Researcher: The target is a radical SAM core domain-containing protein from a marine sediment metagenome, possibly just one domain of it.

Target sequence: MTQSKLSVAEIFGPTLQGEGALAGQKTMFIRFAYCDGAGGGWCRWCDSLYAVDPKNRSEWQFLDAQEVFDIVDLMAAEGCKHVTLTGGNPALYELGGLVKLLRSSRYTTHVETQGTVFRPWLLGCTTVTVSPKPPSAGECDVIRFMQFMEAMMNPMYPSRRLICKIVVDPSRDDDYDFARRIFSQYPRNVEKYLSALTLLTDDCGTLLERYRRLADRVVADPDFQDVGVLPQLHVVLWGHGRGV

Starting 72-residue minibinder: MEPIDLSKEYFILTSWESHKRLVEEYRKNGAISFAARVKKSVDENGQKSLTFAKRILFENGEEKKINVKLIL

How does this design sit on the target?

Modeller: The predictions give it no reliable placement. All structures and binding outcomes here are computed, not measured.

Researcher: The first trial changes the binder's F34, in strand 2, which has no dependable contacts. What does F34I do?

Modeller: Predicted binding is essentially unchanged, and the starting design stays. Trading an aromatic ring for a branched aliphatic side chain leaves the placement uncertain.

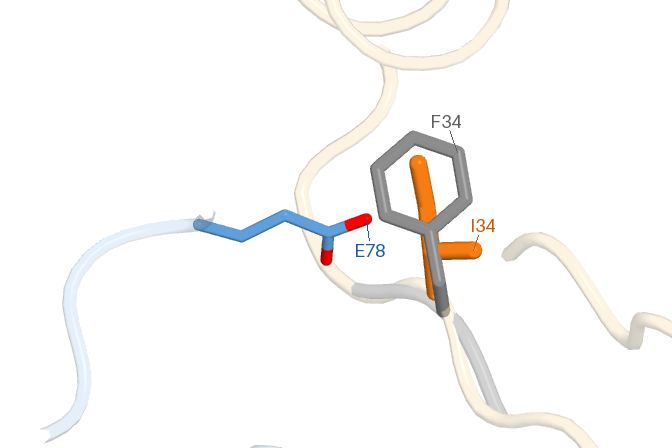
F34I near target E78, with the old binder superimposed on the new pose, the old side chain gray, the new one orange and target residues blue. Throughout, dashed lines are the polar contacts of just the one model drawn; a bond that most other predictions lack is treated as absent in the text.

Researcher: What about F11Y+I32R+A36V? Position 11 is in strand 1 and the others in strand 2, none with an established contact.

Modeller: Predicted binding is much stronger, making this the best design so far. V36 pairs its backbone with target I11 and rests against target M75, R32 lies against target W238, and Y11 finds no consistent partner. Valine favors strands and arginine can stack on aromatic rings, so both may help anchor strand 2, but no change is tested alone.

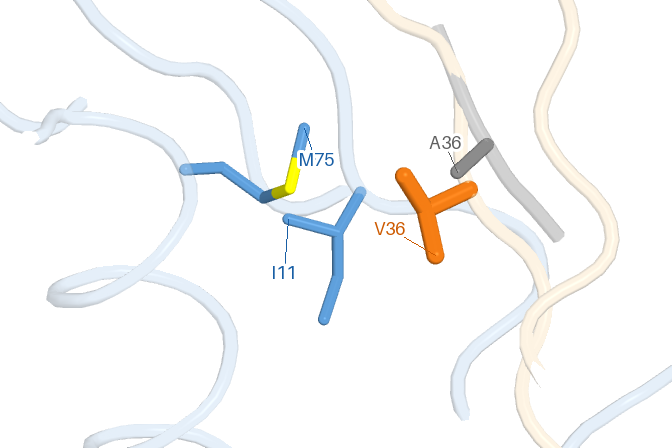
A36V with target I11 and M75.

Researcher: In that design, W16 in helix 1 meets target D70 and L74. F34 pairs its backbone with target G13 and touches M75, while L57 in strand 3 contacts target V244. How does W16F+F34W+L57W fare?

Modeller: It is dropped, with much weaker predicted binding. The binder loses its defined position. A smaller ring at 16 might leave a gap, or the new tryptophans might crowd the interface.

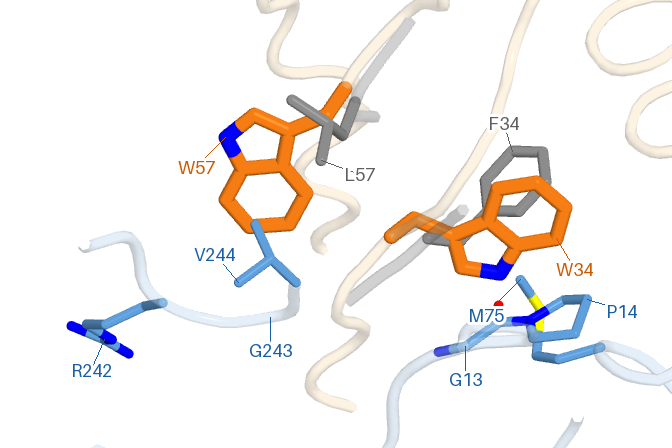
F34W and L57W, with the variant overlaid on the earlier design's pose, near target G13, P14, M75 and R242 to V244.

Researcher: S33, in strand 2, sits against target G13. What happens with S33I?

Modeller: Predicted binding becomes much weaker, so serine stays. No reliable pose remains. Position 33 probably lies too close to the target backbone for a bulky, branched side chain.

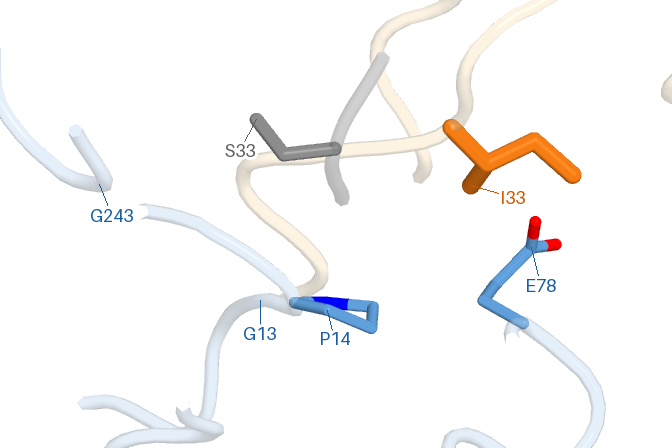
S33I with target G13, P14, E78 and G243.

Researcher: And W16V alone, replacing the ring that lies against target D70 and L74?

Modeller: That gives much weaker predicted binding, and W16 is retained. The placement again becomes uncertain. Valine is hydrophobic, but probably too short to cover the stretch of target helix that tryptophan spans.

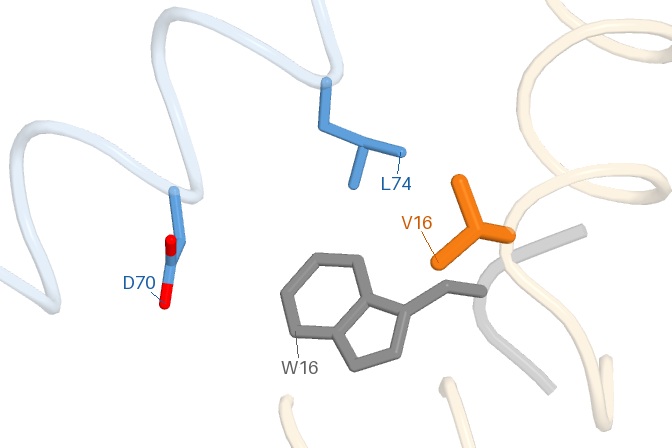
W16V with target D70 and L74.

Researcher: K54, in strand 3, only grazes target M75. What does K54Y do?

Modeller: Predicted binding is stronger, and the change carries forward. Y54 brushes target L74, and the binder's K20 gains contact with L74 too. A ring may suit this nonpolar patch better than a charge, although its direct contact is light.

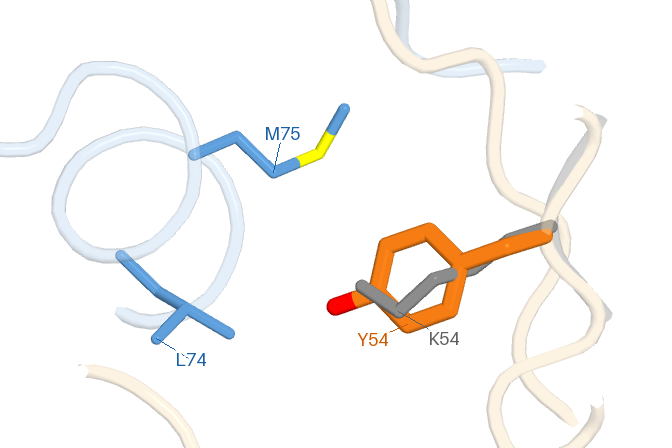
K54Y with target L74 and M75.

Researcher: L50, also in strand 3, has no lasting contact with the target. How about L50T?

Modeller: With stronger predicted binding, this becomes the best design so far. T50 has no regular partner either, and K20 loses a salt bridge to target E78, so the contacts don't explain the gain. Threonine's preference for strands might help the binder's fold.

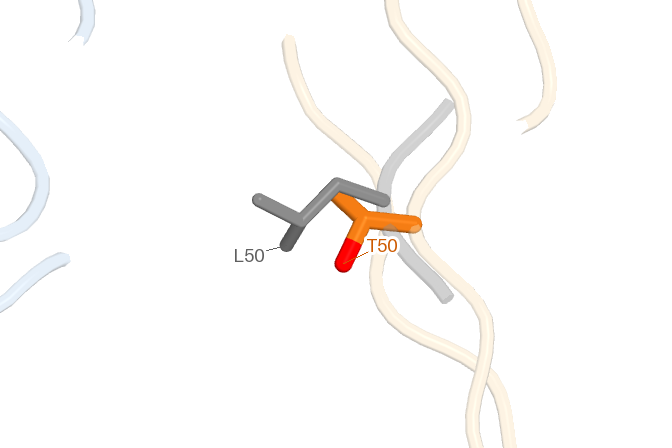
L50T, with no target residue close enough to draw.

Researcher: Consider W16F+A35Q+K40M. W16 covers target D70 and L74. In strand 2, A35 skims target E10, I11, F12 and M75, and K40 forms a salt bridge with target E67, near the like-charged K5.

Modeller: Predicted binding is much weaker, and none is kept. Q35 hydrogen-bonds to target E10 and the R242 backbone and contacts F12 and G243. But F16 only brushes target L74, and M40 hardly reaches E67. The binder's R32 also loses a hydrogen bond to target T15, and R55 its salt bridge to E10. These losses may outweigh what glutamine adds.

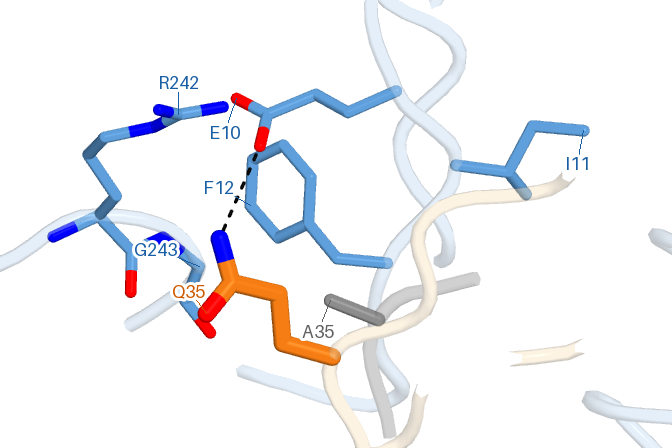
A35Q with target E10, I11, F12, R242 and G243.

Researcher: F52, in strand 3, rests on target I71. What follows from F52L?

Modeller: Much weaker predicted binding, so phenylalanine stays. Leucine still touches I71, leaving the drop unexplained by contacts alone. The larger ring may fill the space better or support the binder's core.

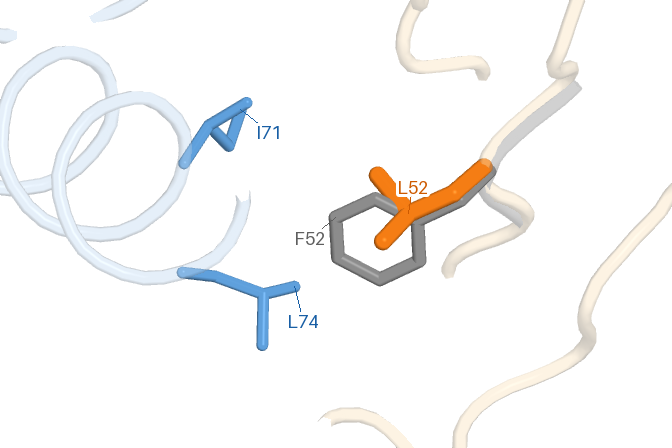
F52L with target I71 and L74.

Researcher: What of R37S+K40E+R55H? R37 in strand 2 touches target Q61, and K40 pairs with target E67. R55 in strand 3 makes a salt bridge to target E10 and hydrogen-bonds to the backbone of R242, despite their like charges.

Modeller: The set is discarded, as predicted binding is much weaker. S37 still meets Q61, but E40 faces the equally negative E67, H55 has no stable contact, and R32 loses its bond to target T15. Removing positive charge beside the target's glutamates is a plausible cause.

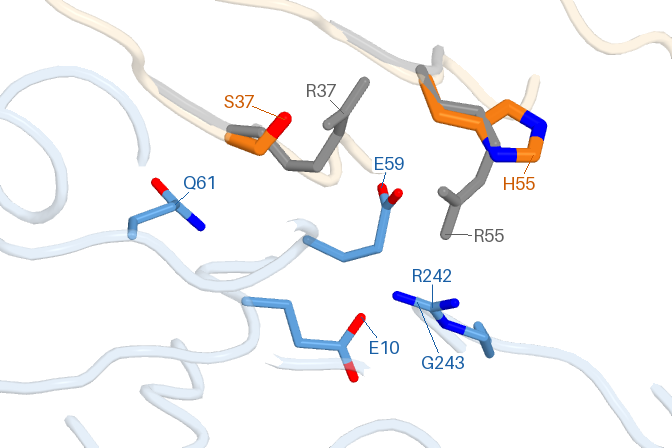
R37S and R55H with target E10, E59, Q61, R242 and G243.

Researcher: V36 pairs with the target I11 backbone and nestles against I11 and M75. Q47 and K48, in strand 3, have no regular partners. How does V36A+Q47E+K48E compare?

Modeller: Predicted binding is weaker, and the best design so far stands. A36 keeps the backbone bond and M75 contact but loses the packing against I11. Neither glutamate engages the target, though Y54 gains contact with M75. Lost packing or added negative charge could be responsible.

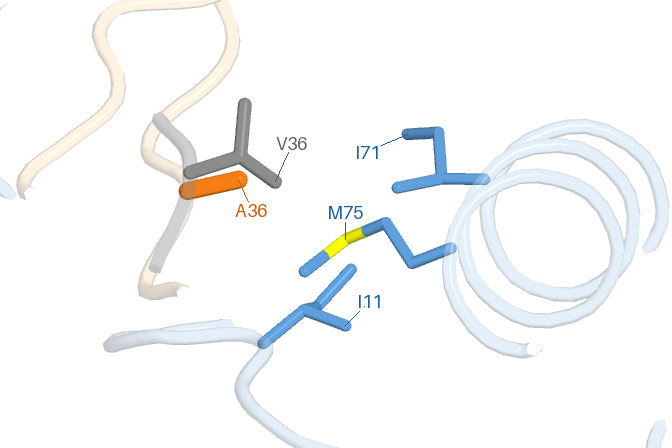
V36A with target I11, I71 and M75.

Researcher: Take W16R+H19Q+R27M, all in helix 1. W16 contacts target D70 and L74, H19 touches L74, and R27 hydrogen-bonds to the target M75 backbone.

Modeller: This has much weaker predicted binding and is set aside. R16 forms a salt bridge with target D70 but gives up L74, which Q19 still touches. M27 loses the hydrogen bond and only grazes target P14 and A77. Elsewhere, R37 gains a bond to the target A9 backbone. The new polar contacts probably cannot replace the lost ring and the bond to M75.

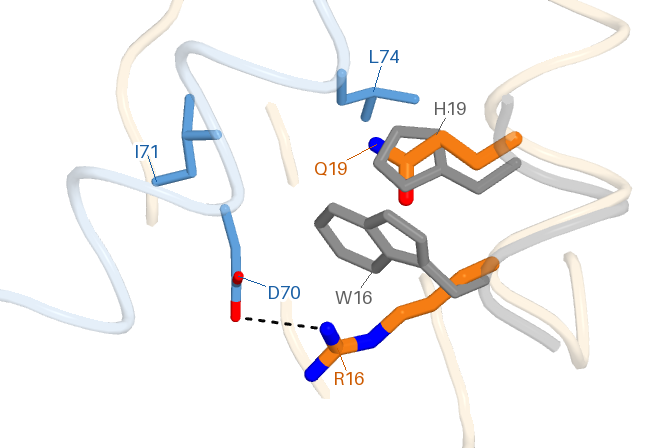
W16R and H19Q with target D70, I71 and L74.

Researcher: The binder's own E59 lies in a loop, without consistent target contact. What does E59I do?

Modeller: Predicted binding is stronger, and it joins the best design so far. I59 has no steady partner either, so any benefit seems indirect, perhaps through loop shape or overall charge.

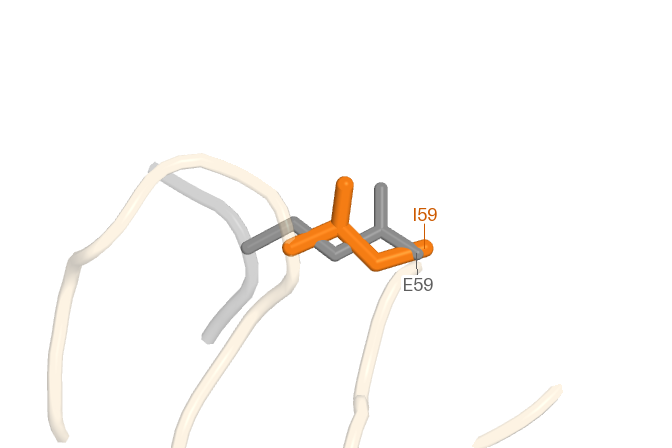
Binder E59I, with no target residue near enough to show.

Researcher: And K20R+R27Y+A35S? K20 in helix 1 brushes target L74, R27 bonds to the target M75 backbone, and A35 touches target E10.

Modeller: All three carry forward, with stronger predicted binding. Y27 preserves the hydrogen bond while lying against target P14 and A77. R20 still brushes L74, and S35 skims target E10, I11, F12 and M75. S33 gains contact with P14 and Y54 with M75, while R55 loses its salt bridge to E10. Tyrosine's combination of ring and hydroxyl is a plausible contributor, though it isn't isolated.

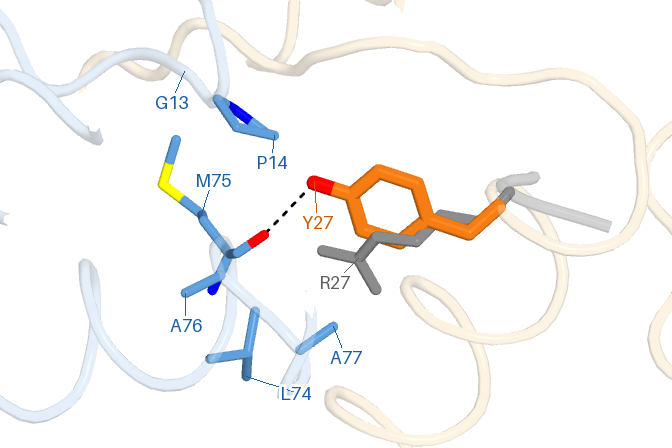
R27Y with target G13, P14 and L74 to A77.

Researcher: What about W16R+Y27L+K40H? W16 now spans target D70, I71 and L74, Y27 holds P14, A77 and the M75 backbone, and K40 pairs with E67.

Modeller: Predicted binding is much weaker, so the changes are dropped. R16 trades packing for a salt bridge to target D70, L27 keeps only P14, and H40 makes a hydrogen bond to E67 in place of the salt bridge. S33 gains a bond to the target G243 backbone and R37 touches target E59, but V23, S33 and F52 lose contact with target L74, P14 and I71, respectively. Losing both rings probably loosens the nonpolar interface.

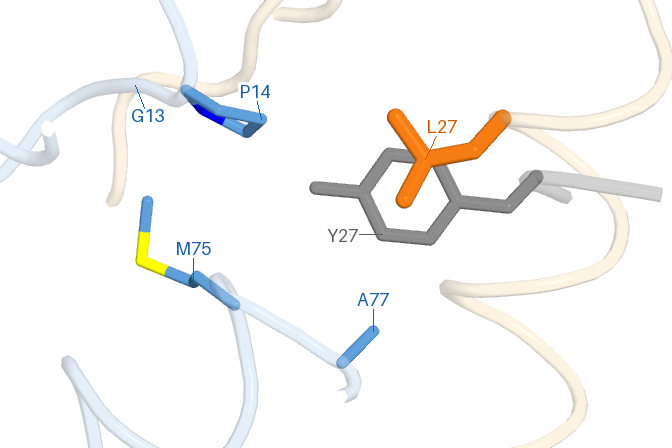
Y27L with target G13, P14, M75 and A77.

Researcher: Which design is best overall?

Modeller: The one carrying F11Y+K20R+R27Y+I32R+A35S+A36V+L50T+K54Y+E59I. It has a confidently modelled interface and much stronger predicted binding than the start.

Final sequence: MEPIDLSKEYYILTSWESHRRLVEEYYKNGARSFSVRVKKSVDENGQKSTTFAYRILFINGEEKKINVKLIL

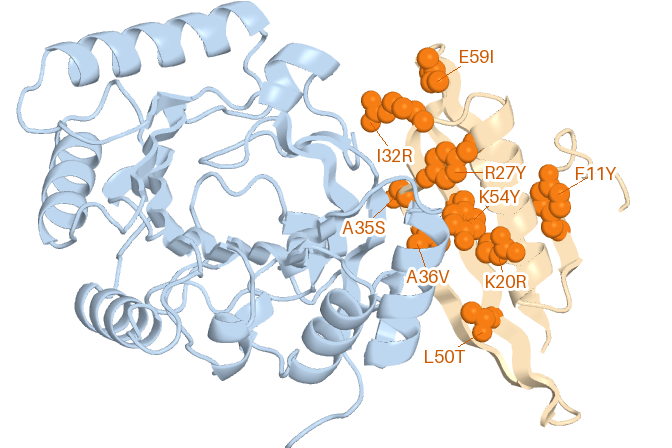
The final complex, with the target pale blue, the binder pale orange and side chains that differ from the start as orange spheres.

Researcher: What does this target want from a binder?

Modeller: The predictions favor a strand that pairs with the target's backbone, through F34 to target G13 and V36 to target I11, with a small residue at binder position 33. They also favor broad coverage of target I71, L74 and M75, supplied by W16, H19, V23, V36, F52 and Y54. Y27 adds a ring against target P14 and A77 and a hydrogen bond to the M75 backbone.

Around this, they favor long, positive side chains: R32 against target W238, R37 near E10 and Q61, K40 opposite E67, and R55 at the R242 backbone. That evidence comes from combined changes, as does the support for Y27 and V36. The clearest things to avoid, each tested alone, are bulk at binder position 33 and shrinking the aromatic residues at 16 or 52.